The target is the F subunit of a vacuolar H+-transporting two-sector ATPase from Pseudomonadota, and the binder is a 79-residue helical miniprotein.

Target sequence: MQAVAFIGDELSATGFRLAGAAVFIVPPSEAGEALETARAESELVLIAAAHARTVSADLLDEALRSVRPLTVVVEDVLSRQPPPDLELEMRRALGVEIA

Starting binder: SKEELKEKLFKELRENAIKNVREMAEEARKKGEPLSEEDLKAIIVFLPSFGQLLENFSKNPKAKEIYKEFKDKLIEILQ

A model of the two together, with the target as the first chain:
Amino acid sequence: MQAVAFIGDELSATGFRLAGAAVFIVPPSEAGEALETARAESELVLIAAAHARTVSADLLDEALRSVRPLTVVVEDVLSRQPPPDLELEMRRALGVEIA
Amino acid sequence: SKEELKEKLFKELRENAIKNVREMAEEARKKGEPLSEEDLKAIIVFLPSFGQLLENFSKNPKAKEIYKEFKDKLIEILQ
């Protein structure tokens, strides 16, 4: 039993793995199977929006209504095309300059 | 309750990230090397995703303050 699982693409998973989530890196077509597995093993399941869109409405509705485990859809805000200056500003704010 | 569980799990995500970033920073300092690109990328990807998670799915009215404090904490650790 794990506290948090994340289902989605590799880039987003890298971030959630940092926070201790168990990651399911799968193509969207396999999202339903991943969701069933993650719901059996975790207290909170985070699922990327692209992946949630491929899950059957019945399975997703059941997951979203459930209290145990909780399921939340996570929007993909940066993994596709971050604004050109955002990455540089984040790197500078974190105190790490480009070598 | 559902809101209490959600707050507990979001807190665990923050605490795990802080712990892991501390370990990353300590290892980098020991070796006299900058943070790896892979480690930095993980932080850069996580922060905005977590901020959105807090704002959209936590009913905590202090969600923005919690995010700012968390972000500032990570920056402090890396400096």
């Amino acid at each position: 039993m794990q506290a948090v699982a994340f289902i989605g693409d590799e880039l987003s998973a890298t971030g959630f793995r940092l926070a201790g989530a168990a990651v399911f890196i799968v193509p969207p077509s396999e999202a339903g199977e991943a969701l069933e597995t993650a719901r059996a093993e975790s207290e909170l399941v985070l699922i990327a929006a692209a992946h949630a869109r491929t899950v059957s409405a019945d399975l997703l509705d059941e997951a979203l209504r459930s209290v145990r485990p909780l399921t939340v859809v996570v929007e993909d805000v940066l993994s596709r095309q971050p604004p050109p200056d955002l990455e540089l500003e984040m790197r500078r704010a974190l105190g790490v300059e480009i070598a | 309750s559902k809101e209490e569980l959600k707050e507990k799990l979001f807190k665990e995500l923050r605490e795990n990230a802080i712990k892991n970033v501390r370990e990353m920073a300590e290892e980098a300092r020991k070796k006299g090397e900058p943070l790896s690109e892979e480690d930095l990328k993980a932080i850069i990807v996580f922060l905005p995703s977590f901020g959105q998670l807090l704002e959209n799915f936590s009913k905590n009215p202090k969600a923005k303050e919690i995010y700012k404090e968390f972000k500032d904490k990570l920056i402090e650790i890396l400096q």

The site is largely hydrophobic. It includes a target helix bearing Gly15, Phe16, Leu18 and Ala19, strand residues such as Leu44, Leu70 and Val72, and another helix bearing Met90, Ala93 and Leu94. Binder helix 1 meets the strands and the Leu18 region, helix 2 runs across the site, and helix 3 rests near target Leu94.

All structures and outcomes here are computed, and none has been confirmed by experiment. Each variant is built on and compared with the baseline, the best design so far, and every replacement is in the binder.

## Variant 1: L78I

Problem: How does L78I change predicted binding?

Solution: It leaves it about as is. In helix 3, the binder's Leu78 rests on target Leu94, and isoleucine also reaches Met90 and Ala93. The added contacts from this equally sized hydrophobic side chain bring no clear advantage, so the baseline stays.

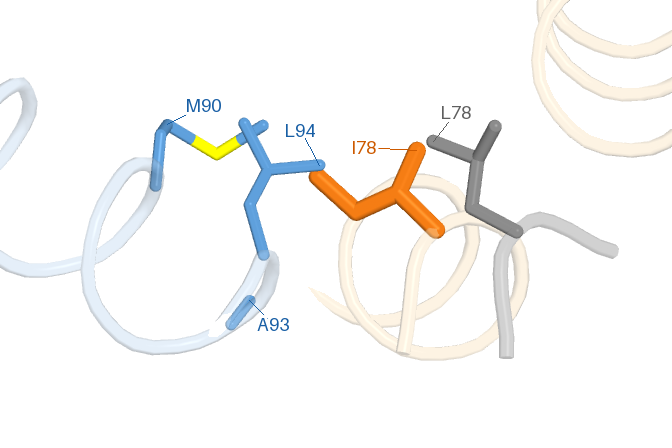
L78I beside target Met90, Ala93 and Leu94, with the old side chain gray, the new one orange and target residues blue. The close-ups each come from a single predicted structure, whose polar contacts are dashed; the text counts only contacts that most of the models share.

## Variant 2: I75K

Problem: Up, down or flat: predicted binding after I75K?

Solution: Up. Helix 3's Ile75 lies against target Ala93, whereas lysine lies against Leu94. Lysine's hydrocarbon stem can cover a nonpolar surface while its charge stays in water, which may suit this spot. Helix 2 also shifts its contacts: Ile44, Leu47 and Pro48 gain target Arg91, Leu94 and Met90 respectively, while Leu40 loses Arg91 and Leu94. I75K joins the baseline.

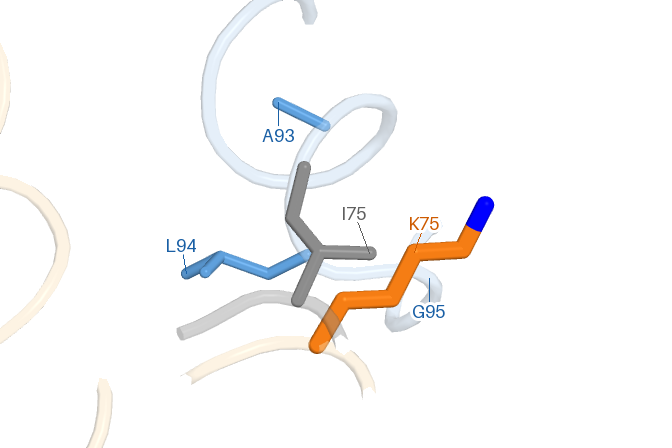
I75K with target Ala93, Leu94 and Gly95.

## Variant 3: P48K

Problem: A quick check on P48K: predicted gain, loss or wash?

Solution: A wash. Pro48 in helix 2 touches target Val77, Leu86 and Met90. Lysine gives up Leu86 but adds a hydrogen bond to the Val77 backbone. With other small gains and losses nearby, the trade seems to even out, and it is not kept.

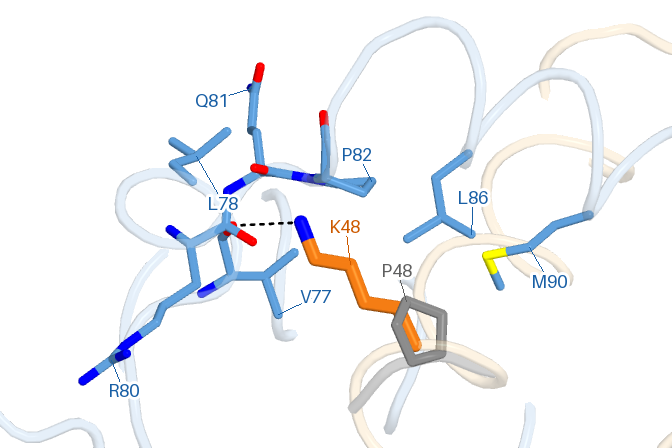
P48K among target residues including Val77, Leu86 and Met90.

## Variant 4: K6F/L9Q/L78Y

Problem: Assume K6F/L9Q/L78Y is introduced. Is binding predicted to drop?

Solution: Yes, steeply, and no reliable complex emerges. In the baseline, Lys6 grazes target Leu70, Leu9 nestles against target Ala3, Glu43 and Leu44, and the binder's Leu78 meets target Leu94. Making one hydrophobic contact polar and enlarging another could both hurt, but this variant cannot separate the effects.

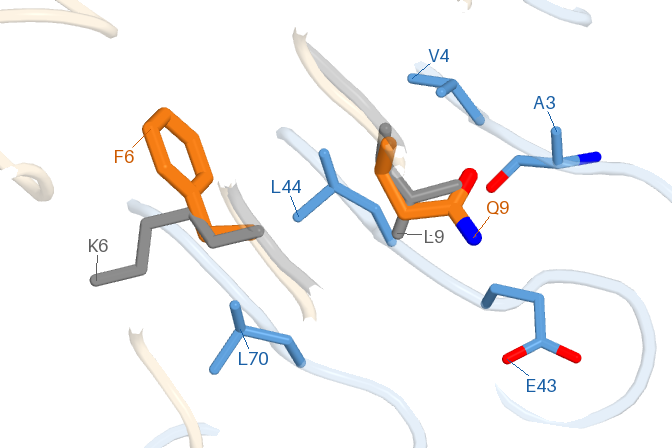
L9Q/K6F near target Ala3, Glu43, Leu44 and Leu70.

## Variant 5: L13Y/F46L/L47H

Problem: Is there any predicted binding benefit from L13Y/F46L/L47H?

Solution: None. It is a severe liability, leaving the binder's placement uncertain. Leu13 had covered target Val4 and Ala19, Phe46 target Gly15, Phe16 and Ala19, and Leu47 target Met90 and Leu94. Changing shape or polarity at all these nonpolar spots probably spoils the fit, though no one replacement can be blamed.

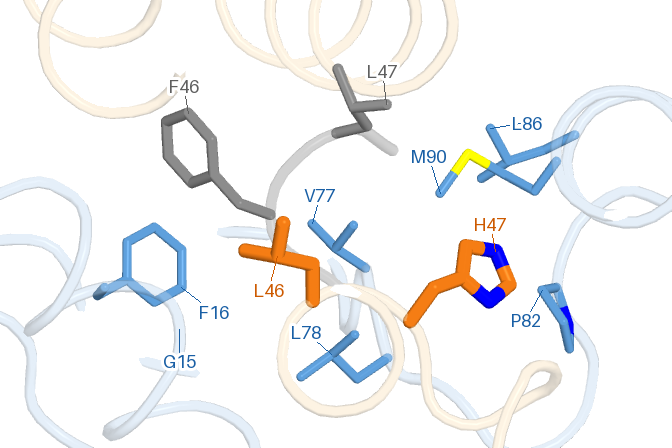
F46L/L47H near target Gly15, Phe16 and Met90.

## Variant 6: L5K/L9I/E12D

Problem: Is modelled complex formation favoured or disfavoured by L5K/L9I/E12D?

Solution: Disfavoured. Position 5 trades packing on target Leu70 for a positive charge near target Arg68. Ile9 keeps only Leu44 of leucine's partners, and Asp12 loses glutamate's faint touch on the target. The salt bridge from binder Lys8 to target Glu43 also goes. Repulsion and thinner packing along helix 1 may share the blame.

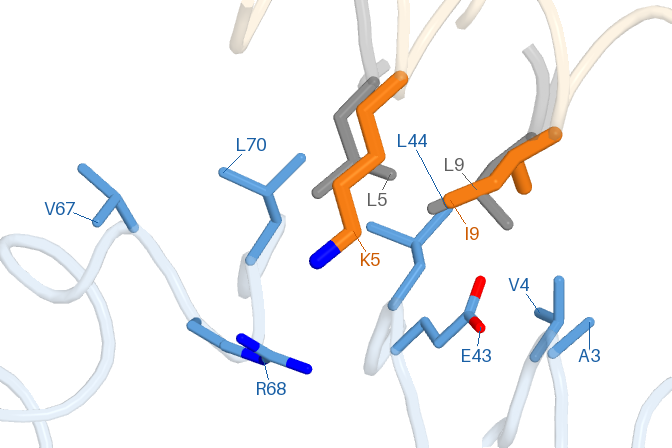
L9I/L5K near target Glu43, Leu44, Arg68 and Leu70.

## Variant 7: L78I

Problem: With Lys75 now in the binder, what does L78I do to predicted binding?

Solution: Again it changes little. This time leucine and isoleucine both simply rest on target Leu94, suggesting that either shape serves. Leucine stays.

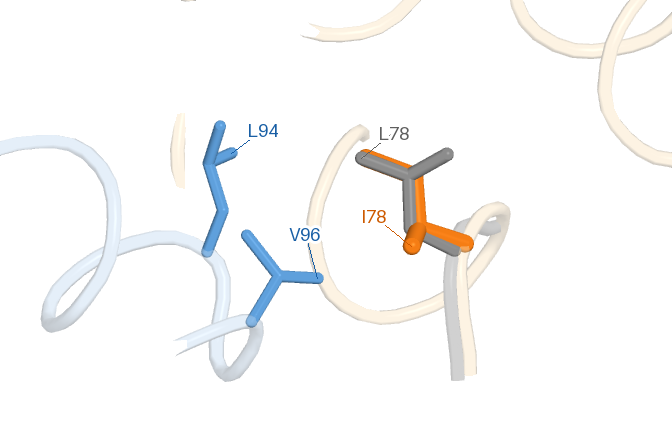
L78I with target Leu94 and Val96.

## Variant 8: F57Y

Problem: Does predicted binding go up, go down or stay flat after F57Y?

Solution: It stays flat. Phe57 in helix 2 leans on target Val72. Tyrosine keeps that contact, touches Val73 and hydrogen-bonds to its backbone. Such a bond may only replace one made to water, which could explain the lack of gain. The baseline is unchanged.

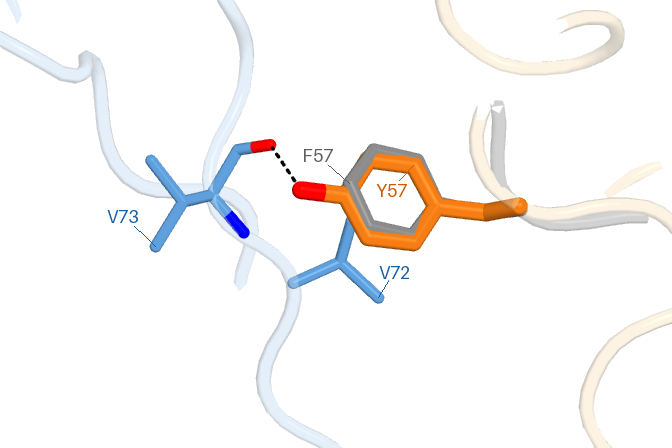
F57Y with target Val72 and Val73.

## Variant 9: L5Y

Problem: Is L5Y a predicted gain, loss or wash?

Solution: A wash. Like leucine, tyrosine covers target Leu70, and it also touches and hydrogen-bonds to target Glu43. However, binder Lys8 loses its salt bridge to that glutamate, so one polar partner appears to substitute for another. Leu5 remains.

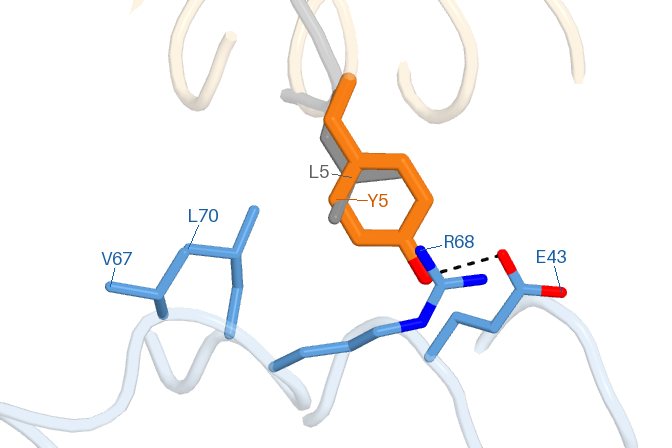
L5Y near target Glu43, Arg68 and Leu70.

## Variant 10: V21M

Problem: Suppose V21M is made. Is binding predicted to drop?

Solution: Yes. Valine and methionine in helix 1 both contact target Leu18, but binder Ala42 loses its own contact there. Binder Asn16 loses its hydrogen bond to the target's Ala19 backbone, and the Lys8 salt bridge breaks. Although Ser49 gains a bond to the target's Glu75 backbone, the longer methionine seems to crowd its neighbours.

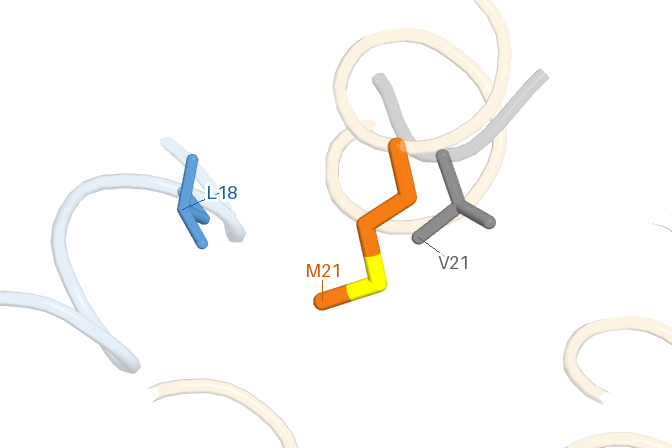
V21M with target Leu18.

## Variant 11: V45A

Problem: Does V45A bring any predicted benefit?

Solution: No benefit, and no clear harm. Val45 in helix 2 sits against target Leu11, Ser12, Gly15 and Leu78, while alanine only brushes part of that patch. The contacts do not explain why the loss costs so little. Valine is retained.

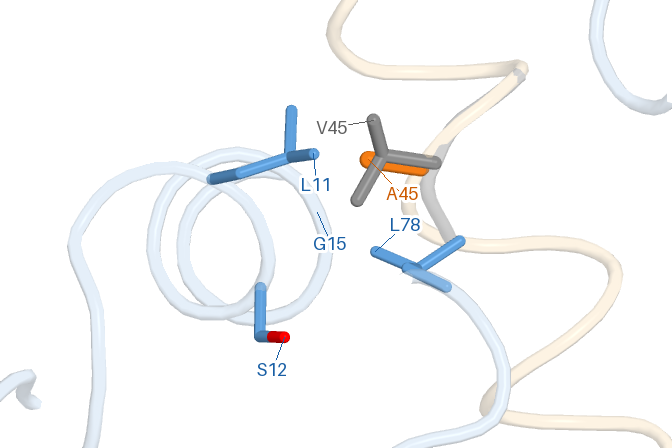
V45A with target Leu11, Ser12, Gly15 and Leu78.

## Variant 12: F46Y

Problem: Does F46Y favour or disfavour the modelled complex?

Solution: It strongly disfavours it. Phe46 lies over target Gly15, Phe16 and Ala19, where glycine's lack of a side chain leaves room for a ring. Tyrosine loses this seat and only skims target Leu11, Gly15 and Leu78, while binder Lys8, Leu9 and Val45 also lose contacts. The snug, nonpolar hollow probably has neither space nor a partner for a hydroxyl.

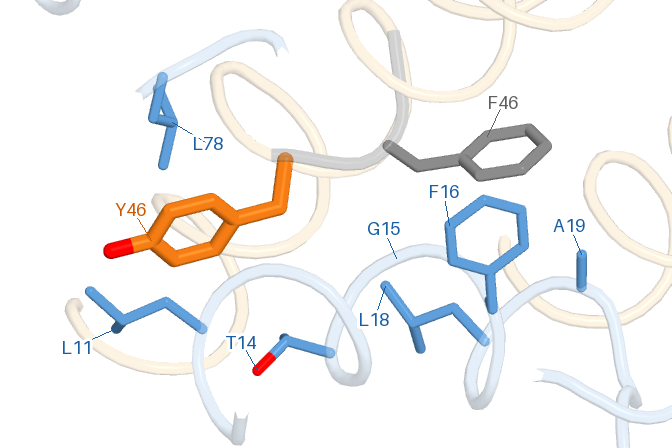
F46Y among target residues including Gly15, Phe16 and Ala19.

## Variant 13: I43L

Problem: How does I43L affect predicted binding?

Solution: It erodes it. Both side chains bridge target Leu18 and Leu94. Yet along helix 2, Ala42, Pro48 and Gln52 lose target Leu18, Val77 and Glu75 respectively, while binder Lys75 gains Gly95. Leucine's different branching may nudge the helix out of position.

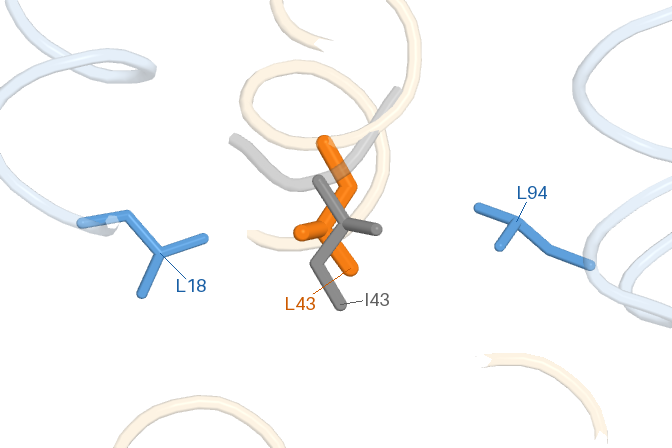
I43L with target Leu18 and Leu94.

## Variant 14: L78Y

Problem: Up, down or flat: predicted binding after L78Y alone?

Solution: Far down. The binder's Leu78 had packed against target Leu94, and with tyrosine no dependable arrangement is found. Since isoleucine is tolerated, the ring's bulk or its hydroxyl is the likely trouble. This replacement could by itself account for the drop in variant 4.

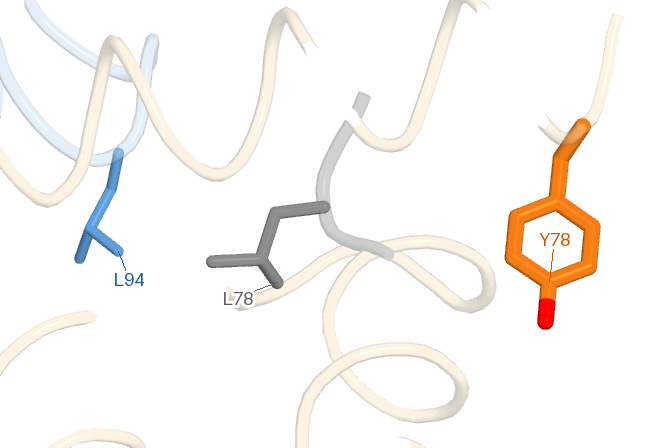
L78Y, overlaid on the baseline's pose, with target Leu94.

## Variant 15: L13F/K71Y/L74Y

Problem: What is predicted for L13F/K71Y/L74Y: gain, loss or wash?

Solution: A heavy loss, with no trustworthy docking. Leu13 had fitted against target Val4 and Ala19, while in helix 3 Leu74 contacted target Leu94 and Lys71 just reached it. The new aromatic rings may overfill these spaces, but their separate effects are unknown.

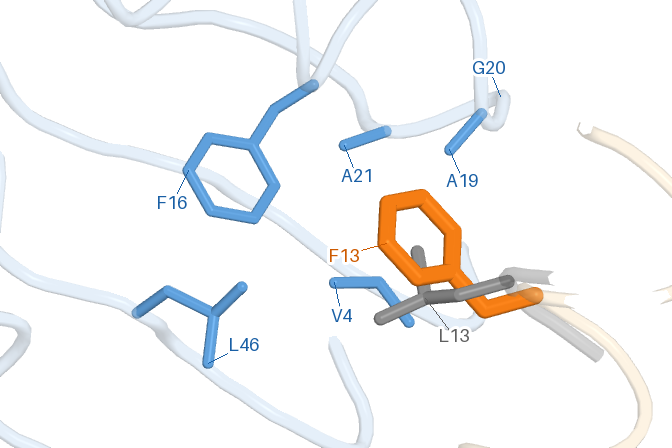
L13F, overlaid on the baseline's pose, near target Val4, Phe16 and Ala19.

## Variant 16: K8V/L9F/L13F

Problem: Assume K8V/L9F/L13F is introduced. Is binding predicted to fall?

Solution: Yes, sharply, and the complex becomes uncertain. Valine cannot make Lys8's salt bridge to target Glu43, and larger rings replace the leucines facing target Leu44 and Val4. Variant 9 loses that bridge without clear harm, albeit with a substitute bond, so crowding is a plausible but unisolated cause.

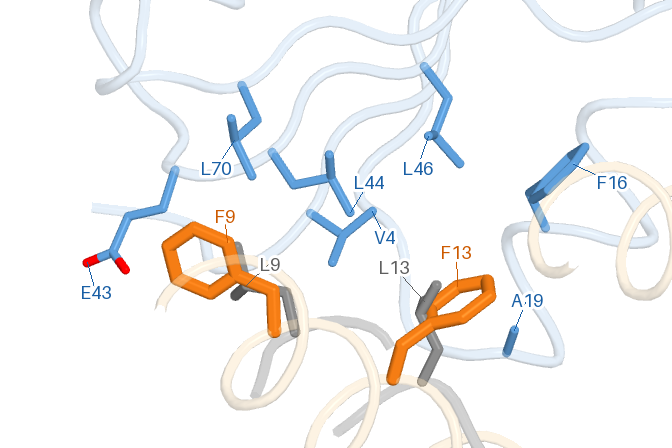
L9F/L13F near target Val4, Ala19, Glu43 and Leu44.

## Variant 17: S49A

Problem: Is any binding benefit expected from S49A?

Solution: Neither benefit nor harm. Serine and alanine at this helix 2 position both touch target Phe16, so the serine hydroxyl appears to contribute little. The baseline stands.

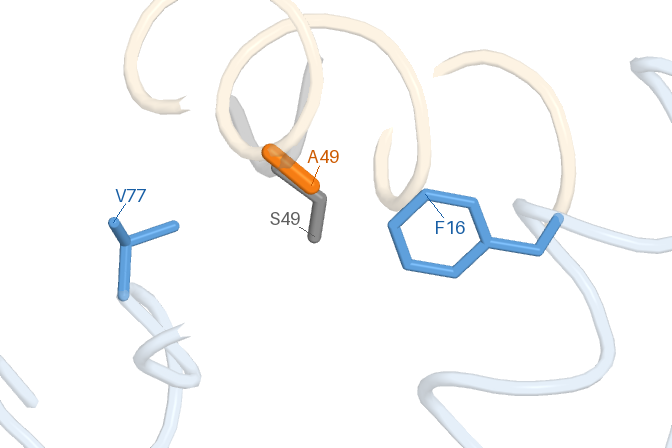
S49A with target Phe16 and Val77.

## Variant 18: P48K/S49H/F50Y

Problem: Is modelled complex formation favoured or disfavoured by P48K/S49H/F50Y?

Solution: Favoured. Lys48 packs against target Leu78 and Met90, where proline met Val77, Leu86 and Met90. His49 keeps serine's contact with target Phe16, reaches Ser12 and Val77, and hydrogen-bonds to Ser12. Position 50 has no persistent target contact before or after. Elsewhere, binder Lys75 gains target Ala93, and binder Glu37 loses its salt bridge to target Arg91.

Histidine's reach is an attractive explanation, especially as P48K alone was neutral, but neither S49H nor F50Y is tested singly. All three join the baseline.

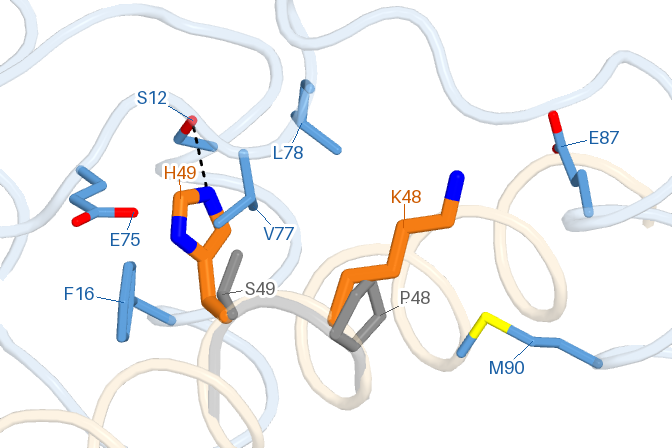
P48K/S49H near target Ser12, Phe16, Val77, Leu78 and Met90.

## Variant 19: N20T/F57W/L74A

Problem: How does N20T/F57W/L74A change predicted binding?

Solution: It weakens it. Thr20 preserves asparagine's hydrogen bond to the target's Leu18 backbone and adds packing there. Trp57, however, loses target Val72, and Ala74 loses a light touch on target Leu94. Binder Leu9, Leu13 and Val21 also shed contacts, apparently outweighing gains by Lys2, Ile44 and His49. The cause cannot be assigned to one replacement.

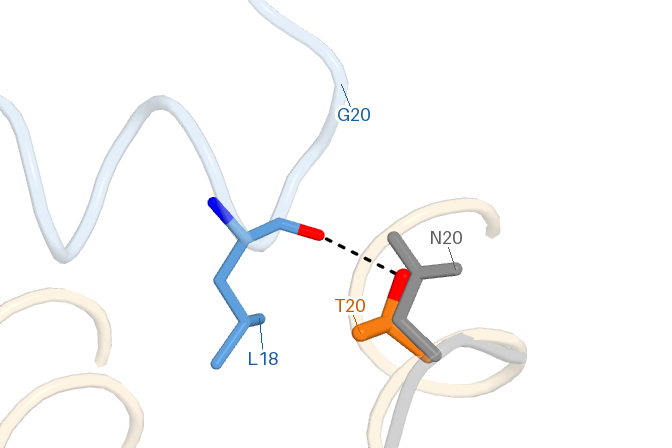
N20T with target Leu18 and Gly20.

## What this target wants

The best design is variant 18, carrying P48K/S49H/F50Y/I75K. It has a confidently modelled interface and is predicted to bind far better than the starting binder.

Final binder: SKEELKEKLFKELRENAIKNVREMAEEARKKGEPLSEEDLKAIIVFLKHYGQLLENFSKNPKAKEIYKEFKDKLKEILQ

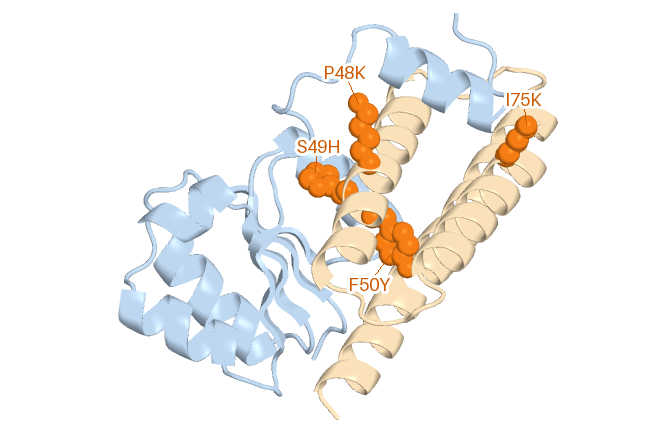
The final complex, with the target pale blue, the binder pale orange and side chains that differ from the start as orange spheres.

The predictions favour closely fitted hydrophobic side chains at the centre: binder Phe46 over target Gly15, Phe16 and Ala19, and compact, branched Val21 and Ile43 against target Leu18. Binder position 78, near target Leu94 and Val96, takes leucine or isoleucine. Leu9, Leu13 and Leu47 also line the modelled interface and seem best kept, though they are only altered in combinations.

Around this core, the predictions favour side chains that combine packing with a polar end: Lys75 by target Ala93 and Leu94 and, as a set with Tyr50, Lys48 on target Met90 and His49 bonded to target Ser12. Tyrosine at binder position 5 or 57 and alanine at 45 are tolerated without gain.

They disfavour tyrosine at 46 or 78, methionine at 21 and leucine at 43. With less certainty, they also warn against aromatic rings at 13 and a positive charge near target Arg68.